# Designing a minibinder against an L,D-TPase catalytic domain-containing protein

The target is an L,D-TPase catalytic domain-containing protein from Cyanobacteriota.

Target sequence: MKWILAFVSVWVFFGETQAIAVPDWRSTAEITLSEPQTNEIRVVVRPKLRRVYLYEGKVIIASYAIAIGKPGWETPPGQYQIFSKEVNPVFKNFKTGKMIQPGPNNPLGVRWIGFWTDGKTQLGFHGTNEPELIGQAVSHGCIRMRNKDVVALFEKVSIGTPVIVE

Starting binder: QAKEKILNYLLKRSKDEEEAERIYEFHKSNFERQYGKGYSDEEFKEWFFKQPYRMYKYFGYSEEEIEELLQ

Folding the sequences together gives this model.
């Protein structure tokens, strides 16, 4: 009969573990809510697959091939949100200040969708003037898409749309 | 102060106070989506400044250029 009281001592740890673990921003492990909001649009980048997925709720409604950052130039994993969108962007080299107007020589192609900035430098999705490189790891951290695909993505996303990079 | 250091950094780059404030709130919103509320201002500042370092490294800036840009 005293045997069963050994069960009681096993549970002493719950008192000390009541504190909810604070997310560690360095490890990217996060305690997420169980479900995304119903019908919420979000963008999920899977660099290992060389693909981007457009979700509506739990459903993938589109998927596109992408070019990603070369080794050492990977887009940092994390959660972002779209803060800017541009049709026919001007390219600016931030080291040299050189500008390239919209057109066939512009490396951004026909659309820009920004999801990170520090006020000078940005990361985002963009088109390309080199569609043959799509599916390769060749960029410096931005996510390149075929022009037709970035136009399709641009039409389905808004400022504030979540972007998850895995 | 932690917030003022971030805003001065953003203002130096954007050259627009309203833009700097908007970018500050953008980063704060992103941090909170990943890690929740209940953080210190110092904790957020530490997280914030690691982002520009990684991004400049990805754009091919030298270590010395990055230090100058972040100071």

None of these binders has been made or assayed, and every structure and binding effect is a prediction.

## Helices 2 and 3 at target F83, W25 and P76

The first candidate carries F26R, in binder helix 2, where the phenylalanine rests against Q81 and F83 on a target strand. The substitution is predicted to be tolerated, with no real gain, so the starting design remains the incumbent. Arginine keeps the F83 contact but loses Q81 as the binder shifts. Its long carbon stem may partly stand in for the ring.

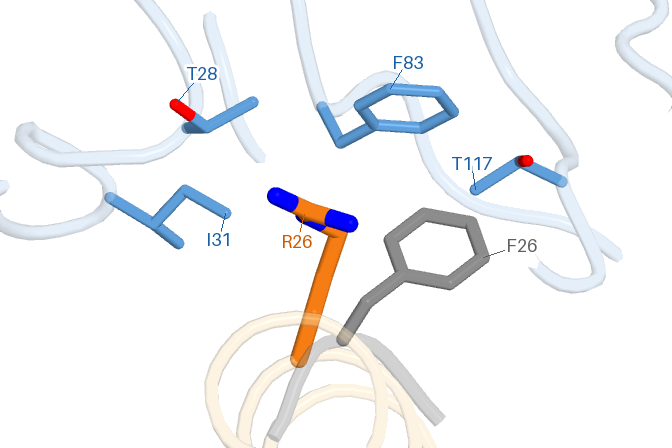
F26R near target F83 and T117, with the old side chain gray, the new one orange and target residues blue. These views use one predicted model apiece and draw its polar contacts as dashes; the discussion ignores those that don't recur across predictions.

W47I+R54F alters helix 3, where W47 lies against target W25 and R54 against target P76. The predicted effect is negative, and the pair is dropped. The candidate cannot be placed reliably on the target, so the cost could come from losing the large indole, the arginine or both.

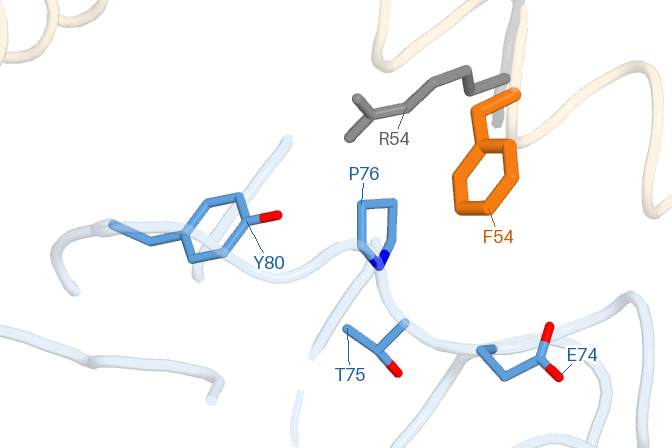
R54F overlaid on the incumbent's pose, near target E74, P76 and Y80.

## The target loop around D118

R13F replaces a helix 1 arginine that lies along target D118, G119 and K120 and forms a salt bridge with D118. It is predicted to be damaging and is not kept. No dependable binding geometry emerges, but phenylalanine cannot pair with a carboxylate, which makes the missing salt bridge a plausible cause.

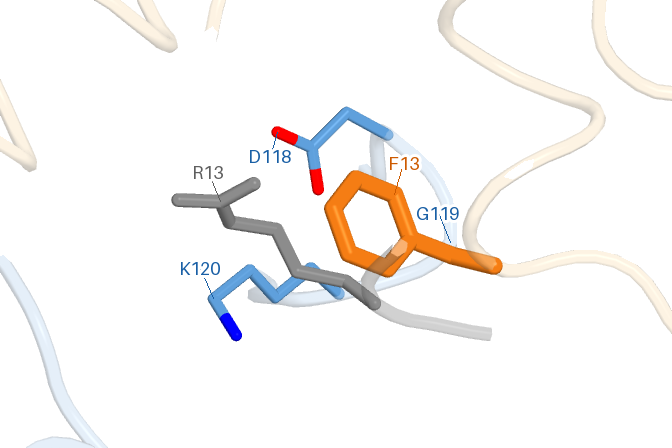
R13F beside target D118, G119 and K120.

In Y9R+Q51N, the binder gives up a helix 1 tyrosine that touches and hydrogen-bonds to target D118, along with a helix 3 glutamine that meets target W116. The predicted effect is strongly negative, and the incumbent stands. The candidate's placement is uncertain and the substitutions cannot be separated, though an extra positive charge evidently does not rescue this pair.

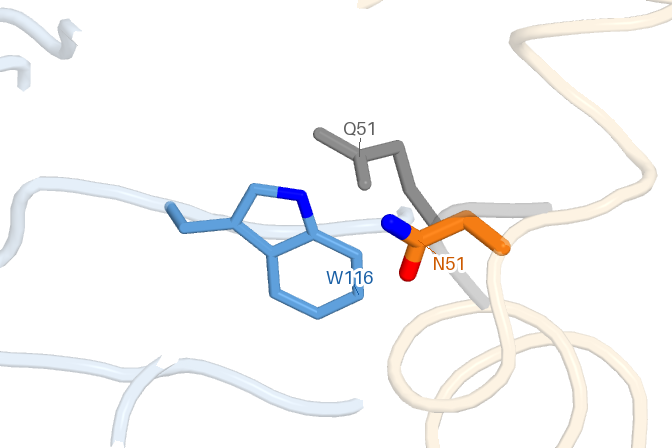
Q51N overlaid on the incumbent's pose, beside target W116.

Y9N changes that same tyrosine, the partner of target D118, on its own. This candidate is predicted to be damaging and is set aside. With no trustworthy pose, the reason is an inference: asparagine can donate a hydrogen bond, but lacks the reach and broad surface of an aromatic ring.

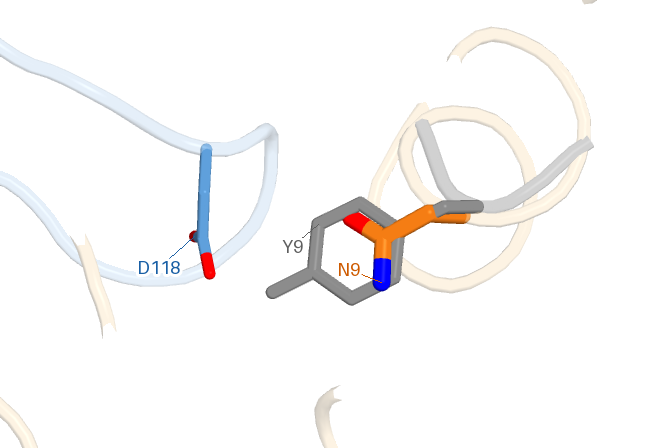
Y9N superimposed on the incumbent's pose, next to target D118.

R13P puts proline in place of the arginine that pairs with target D118. The substitution is predicted to be severely damaging and is discarded. The complex is poorly defined. Proline removes both the charge and a backbone hydrogen-bond donor, so it may also distort helix 1.

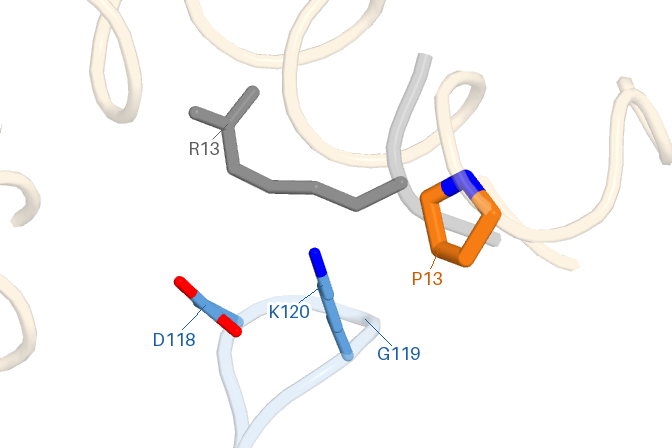
R13P overlaid on the incumbent's pose, with target D118, G119 and K120.

## Helix 3 at target W25 and W73

W47Y+Y58S reduces two aromatic side chains: W47, which meets target W25, and Y58, which meets target W73 and P76. The predicted effect is neutral, leaving the incumbent in place. The binder adopts a different pose, with Y47 only grazing target P77 and Y80 and S58 touching target W73. This rearrangement may offset the lost ring surface.

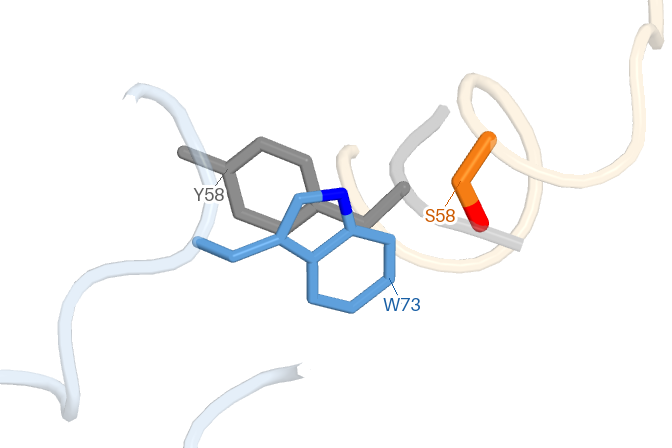
Y58S beside target W73, with the old binder overlaid on the new pose.

## Helices 1 and 2 along the target's D118 loop and F83 strand

K12R exchanges one basic residue for another at a helix 1 position with no persistent target contact. The predicted effect is strongly positive, and this candidate becomes the incumbent. R12 makes no lasting contact either. The pose shifts, bringing binder S14 against target G119, binder F59 against target W73, and binder R13 near the like charge of target K120. These contacts do not readily explain so large a gain.

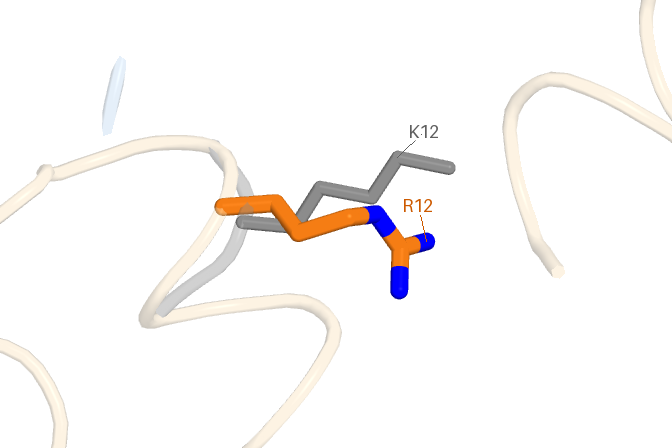
K12R, with no target residue close enough to be drawn.

F26N removes a ring that now lies against target F83 and I159, at a position whose backbone hydrogen-bonds to target Q81. It is predicted to be damaging, so the K12R design stays. N26 only brushes Q81 and F83, while binder S29 and N30 pick up hydrogen bonds to Q81. In this pose, those bonds apparently fail to make up for what position 26 loses.

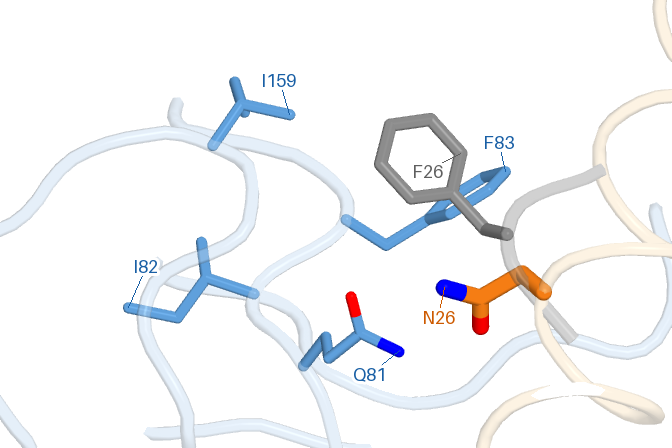
F26N among target Q81, I82, F83 and I159.

S14Q lengthens the small helix 1 residue that sits against target G119. The predicted effect is sharply negative, and serine stays. No reliable pose is available, but a close approach to the loop's backbone may leave too little room for glutamine.

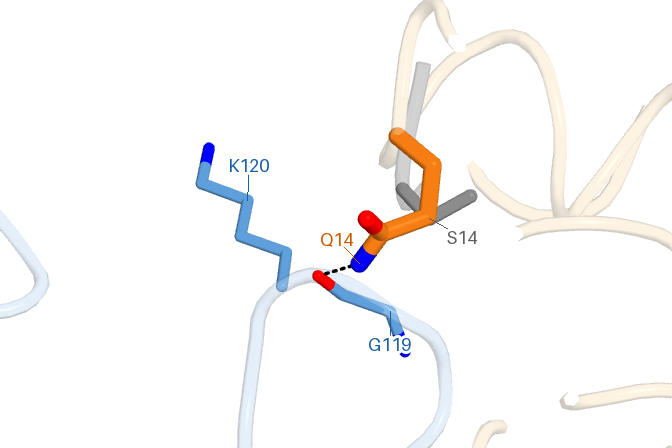
S14Q next to target G119 and K120.

R13D reverses the charge of the residue that bridges to target D118 and lies near target K120. Predicted to be severely damaging, it is rejected. The binder has no well-defined placement. Aspartate could in principle attract K120, but replacing the D118 salt bridge with repulsion probably matters more.

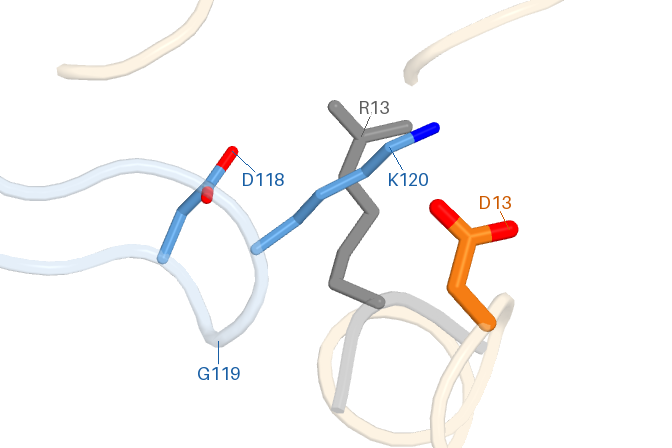
R13D superimposed on the incumbent's pose, with target D118, G119 and K120.

## Helix 3 at target W116

P52Y introduces a large aromatic residue where a helix 3 proline only skims target W116. Its predicted effect is negative, and it is not adopted. Tyrosine contacts target W116, T117 and D118 and hydrogen-bonds to the T117 backbone, but the binder takes a different pose. The ring may win these local contacts at the expense of the overall fit.

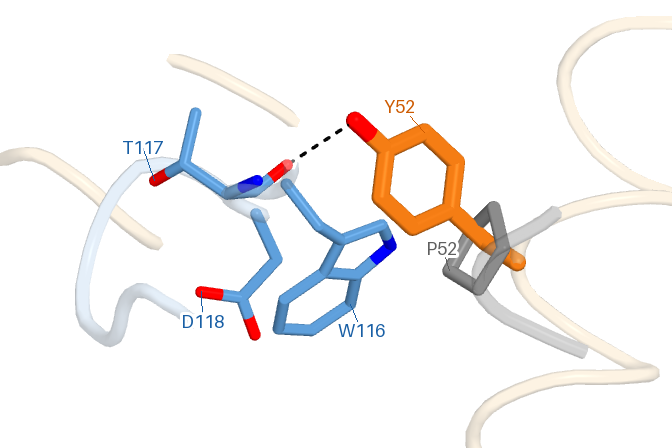
P52Y with target W116, T117 and D118.

P52L puts an aliphatic side chain at the same site on the edge of target W116. The substitution is predicted to be advantageous and joins K12R in the incumbent. Leucine settles against W116, as does binder H27, while binder F26 trades target I159 for Q81. Leucine probably fills the space with less disruption than tyrosine, and it generally suits a helix better than proline.

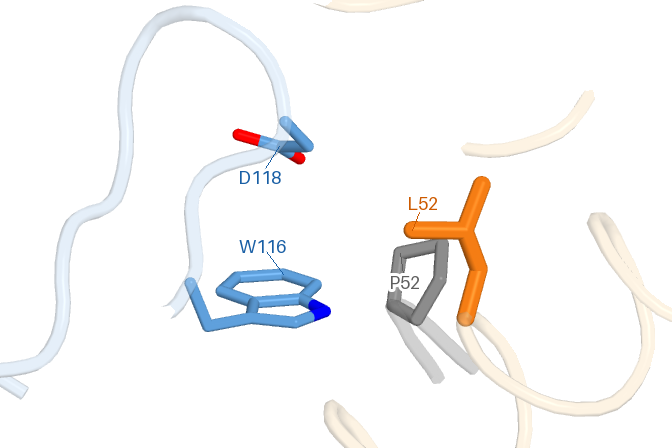
P52L with target W116 and D118.

## The target's Q79–F83 strand and D118 loop

S29R+Y56W replaces two hydrogen-bonding residues: S29 in helix 2 bonds to target Q81, and Y56 in helix 3 to target D118 and T121. The pair is predicted to be damaging and is dropped. Both larger side chains make only glancing contact with those partners, and binder F59 leaves target L123. The lost hydrogen bonds are a likely cause, though neither substitution is isolated.

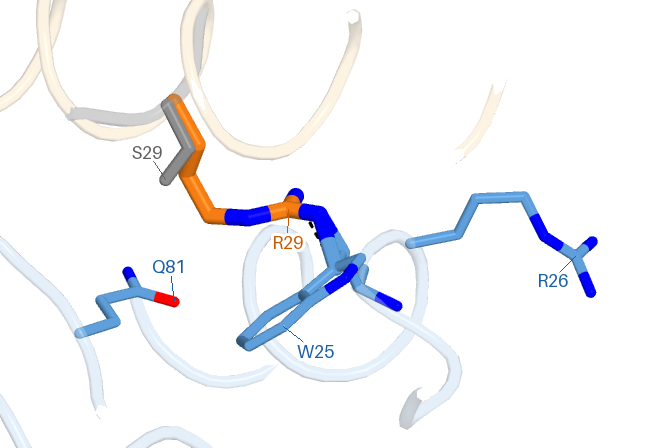
S29R near target W25, R26 and Q81.

The next candidate applies F26N to the K12R+P52L incumbent, where the ring contacts target Q81 and F83. Here the predicted effect is positive, and the substitution is carried forward. N26 hydrogen-bonds to the Q81 backbone and stays against F83, while binder R33 gains a hydrogen bond to target Q79. Only P52L separates this from the earlier F26N candidate, suggesting that leucine positions the binder so the small amide can reach the strand.

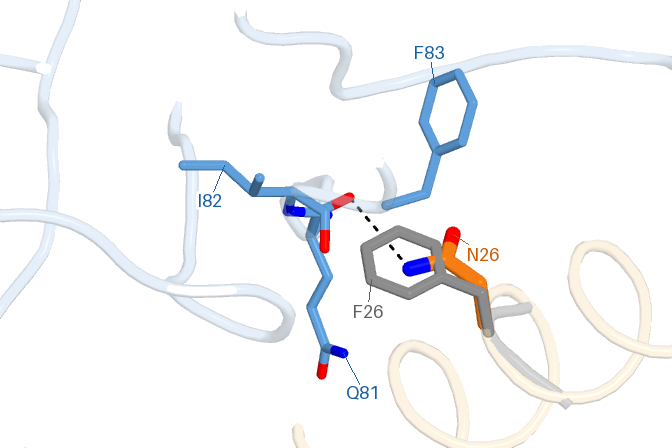
F26N beside target Q81, I82 and F83, with the old binder overlaid on the new pose.

Q34Y+K50L changes a helix 2 glutamine that touches target Q79 and a helix 3 lysine that now has no consistent partner. The predicted effect is negative, so neither is kept. Y34 meets target Q79 and L33, but binder R33 loses its Q79 hydrogen bond and binder Y56 no longer nestles against target D118. Those losses may outweigh the added contact.

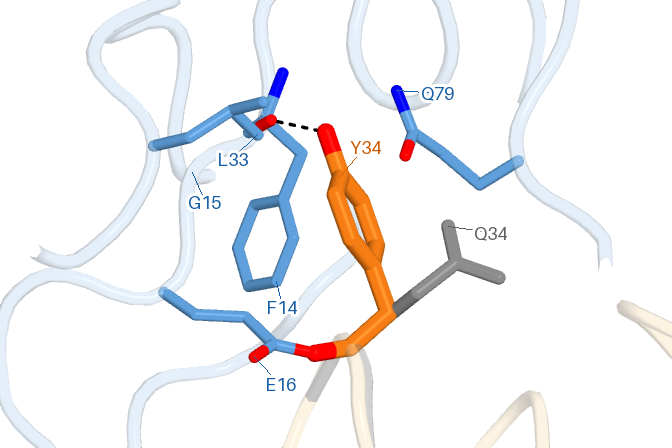
Q34Y near target F14, L33 and Q79.

R22P+Y56I alters R22, a helix 2 residue without a stable target contact, and Y56, which touches and hydrogen-bonds to target D118. This combination is predicted to be highly damaging, and the incumbent holds. Neither new residue engages the target steadily. Binder Y9 regains its bond to D118, but binder S29 and R33 lose theirs to target Q81 and Q79. A proline-distorted helix, the missing tyrosine hydroxyl or both could be responsible.

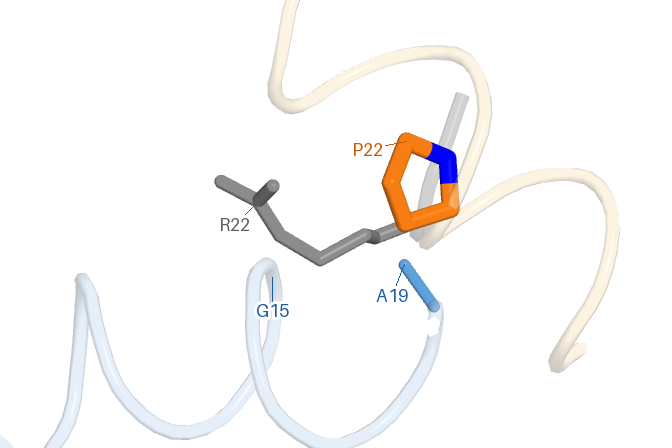
R22P near target G15 and A19.

Y9W+E19L enlarges the helix 1 ring, which in the incumbent only grazes target D118, and replaces a helix 2 glutamate that has no regular partner. The pair is predicted to be advantageous and enters the incumbent. W9 rests on D118 and L19 on target F83, although binder L10 and Y56 lose their packing against D118. Added nonpolar surface plausibly helps, but the credit cannot be divided.

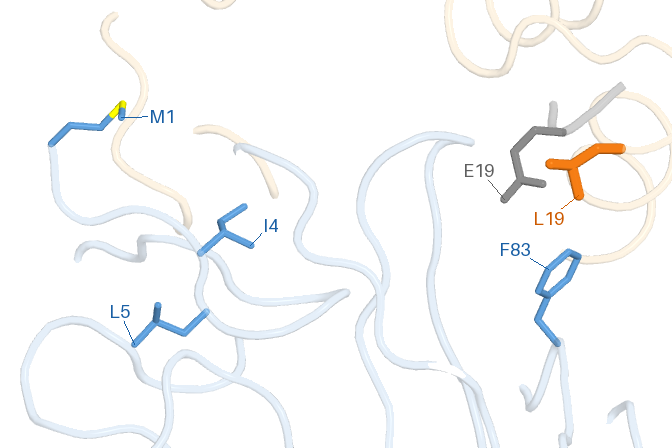
E19L with target M1, I4, L5 and F83.

## The whole interface

The best design overall carries Y9W+K12R+E19L+F26N+P52L. The predicted effect relative to the start is strongly positive, and the interface is modelled with confidence.

Final binder: QAKEKILNWLLRRSKDEELAERIYENHKSNFERQYGKGYSDEEFKEWFFKQLYRMYKYFGYSEEEIEELLQ

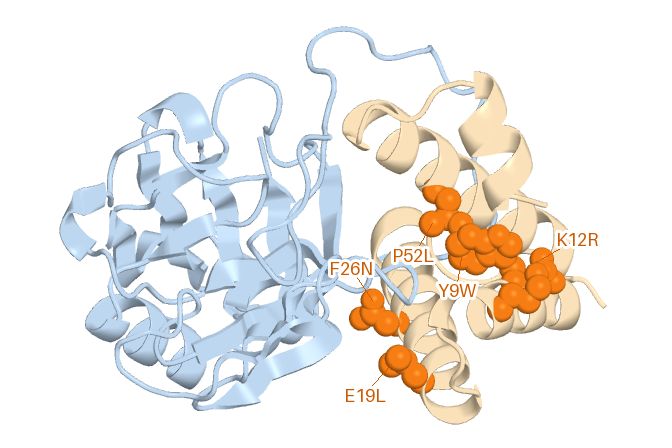
The final complex, with the target pale blue, the binder pale orange and side chains that differ from the start as orange spheres.

At the target's D118 loop, the predictions favor arginine at binder position 13 for the salt bridge, a small serine at 14 against target G119, and a large aromatic residue at 9. They also favor a hydrogen-bonding tyrosine at 56, although that evidence comes from paired substitutions. Arginine is strongly preferred to lysine at 12, for reasons the contacts leave unclear.

At target W116, they favor a medium-sized hydrophobic residue at binder position 52, with leucine ahead of proline and tyrosine, even though L52 is not among the final design's steady contacts. Binder H27, Q51, M55 and F59 surround that tryptophan, while binder W47 meets target W25.

Along the target's Q79–F83 strand, the favored design offers hydrogen bonds from S29, N30 and R33 and covers F83 with L19, R22, I23 and N26. Asparagine at 26 is predicted to help only once L52 is present, so a rejected substitution can merit another look after the pose moves.

The predictions argue against removing or reversing the charge at binder position 13, enlarging 14, and giving up the hydroxyl at 56. They also suggest caution with new prolines in helices 1 and 2, and with bulky rings that add local contacts while displacing the rest of the interface.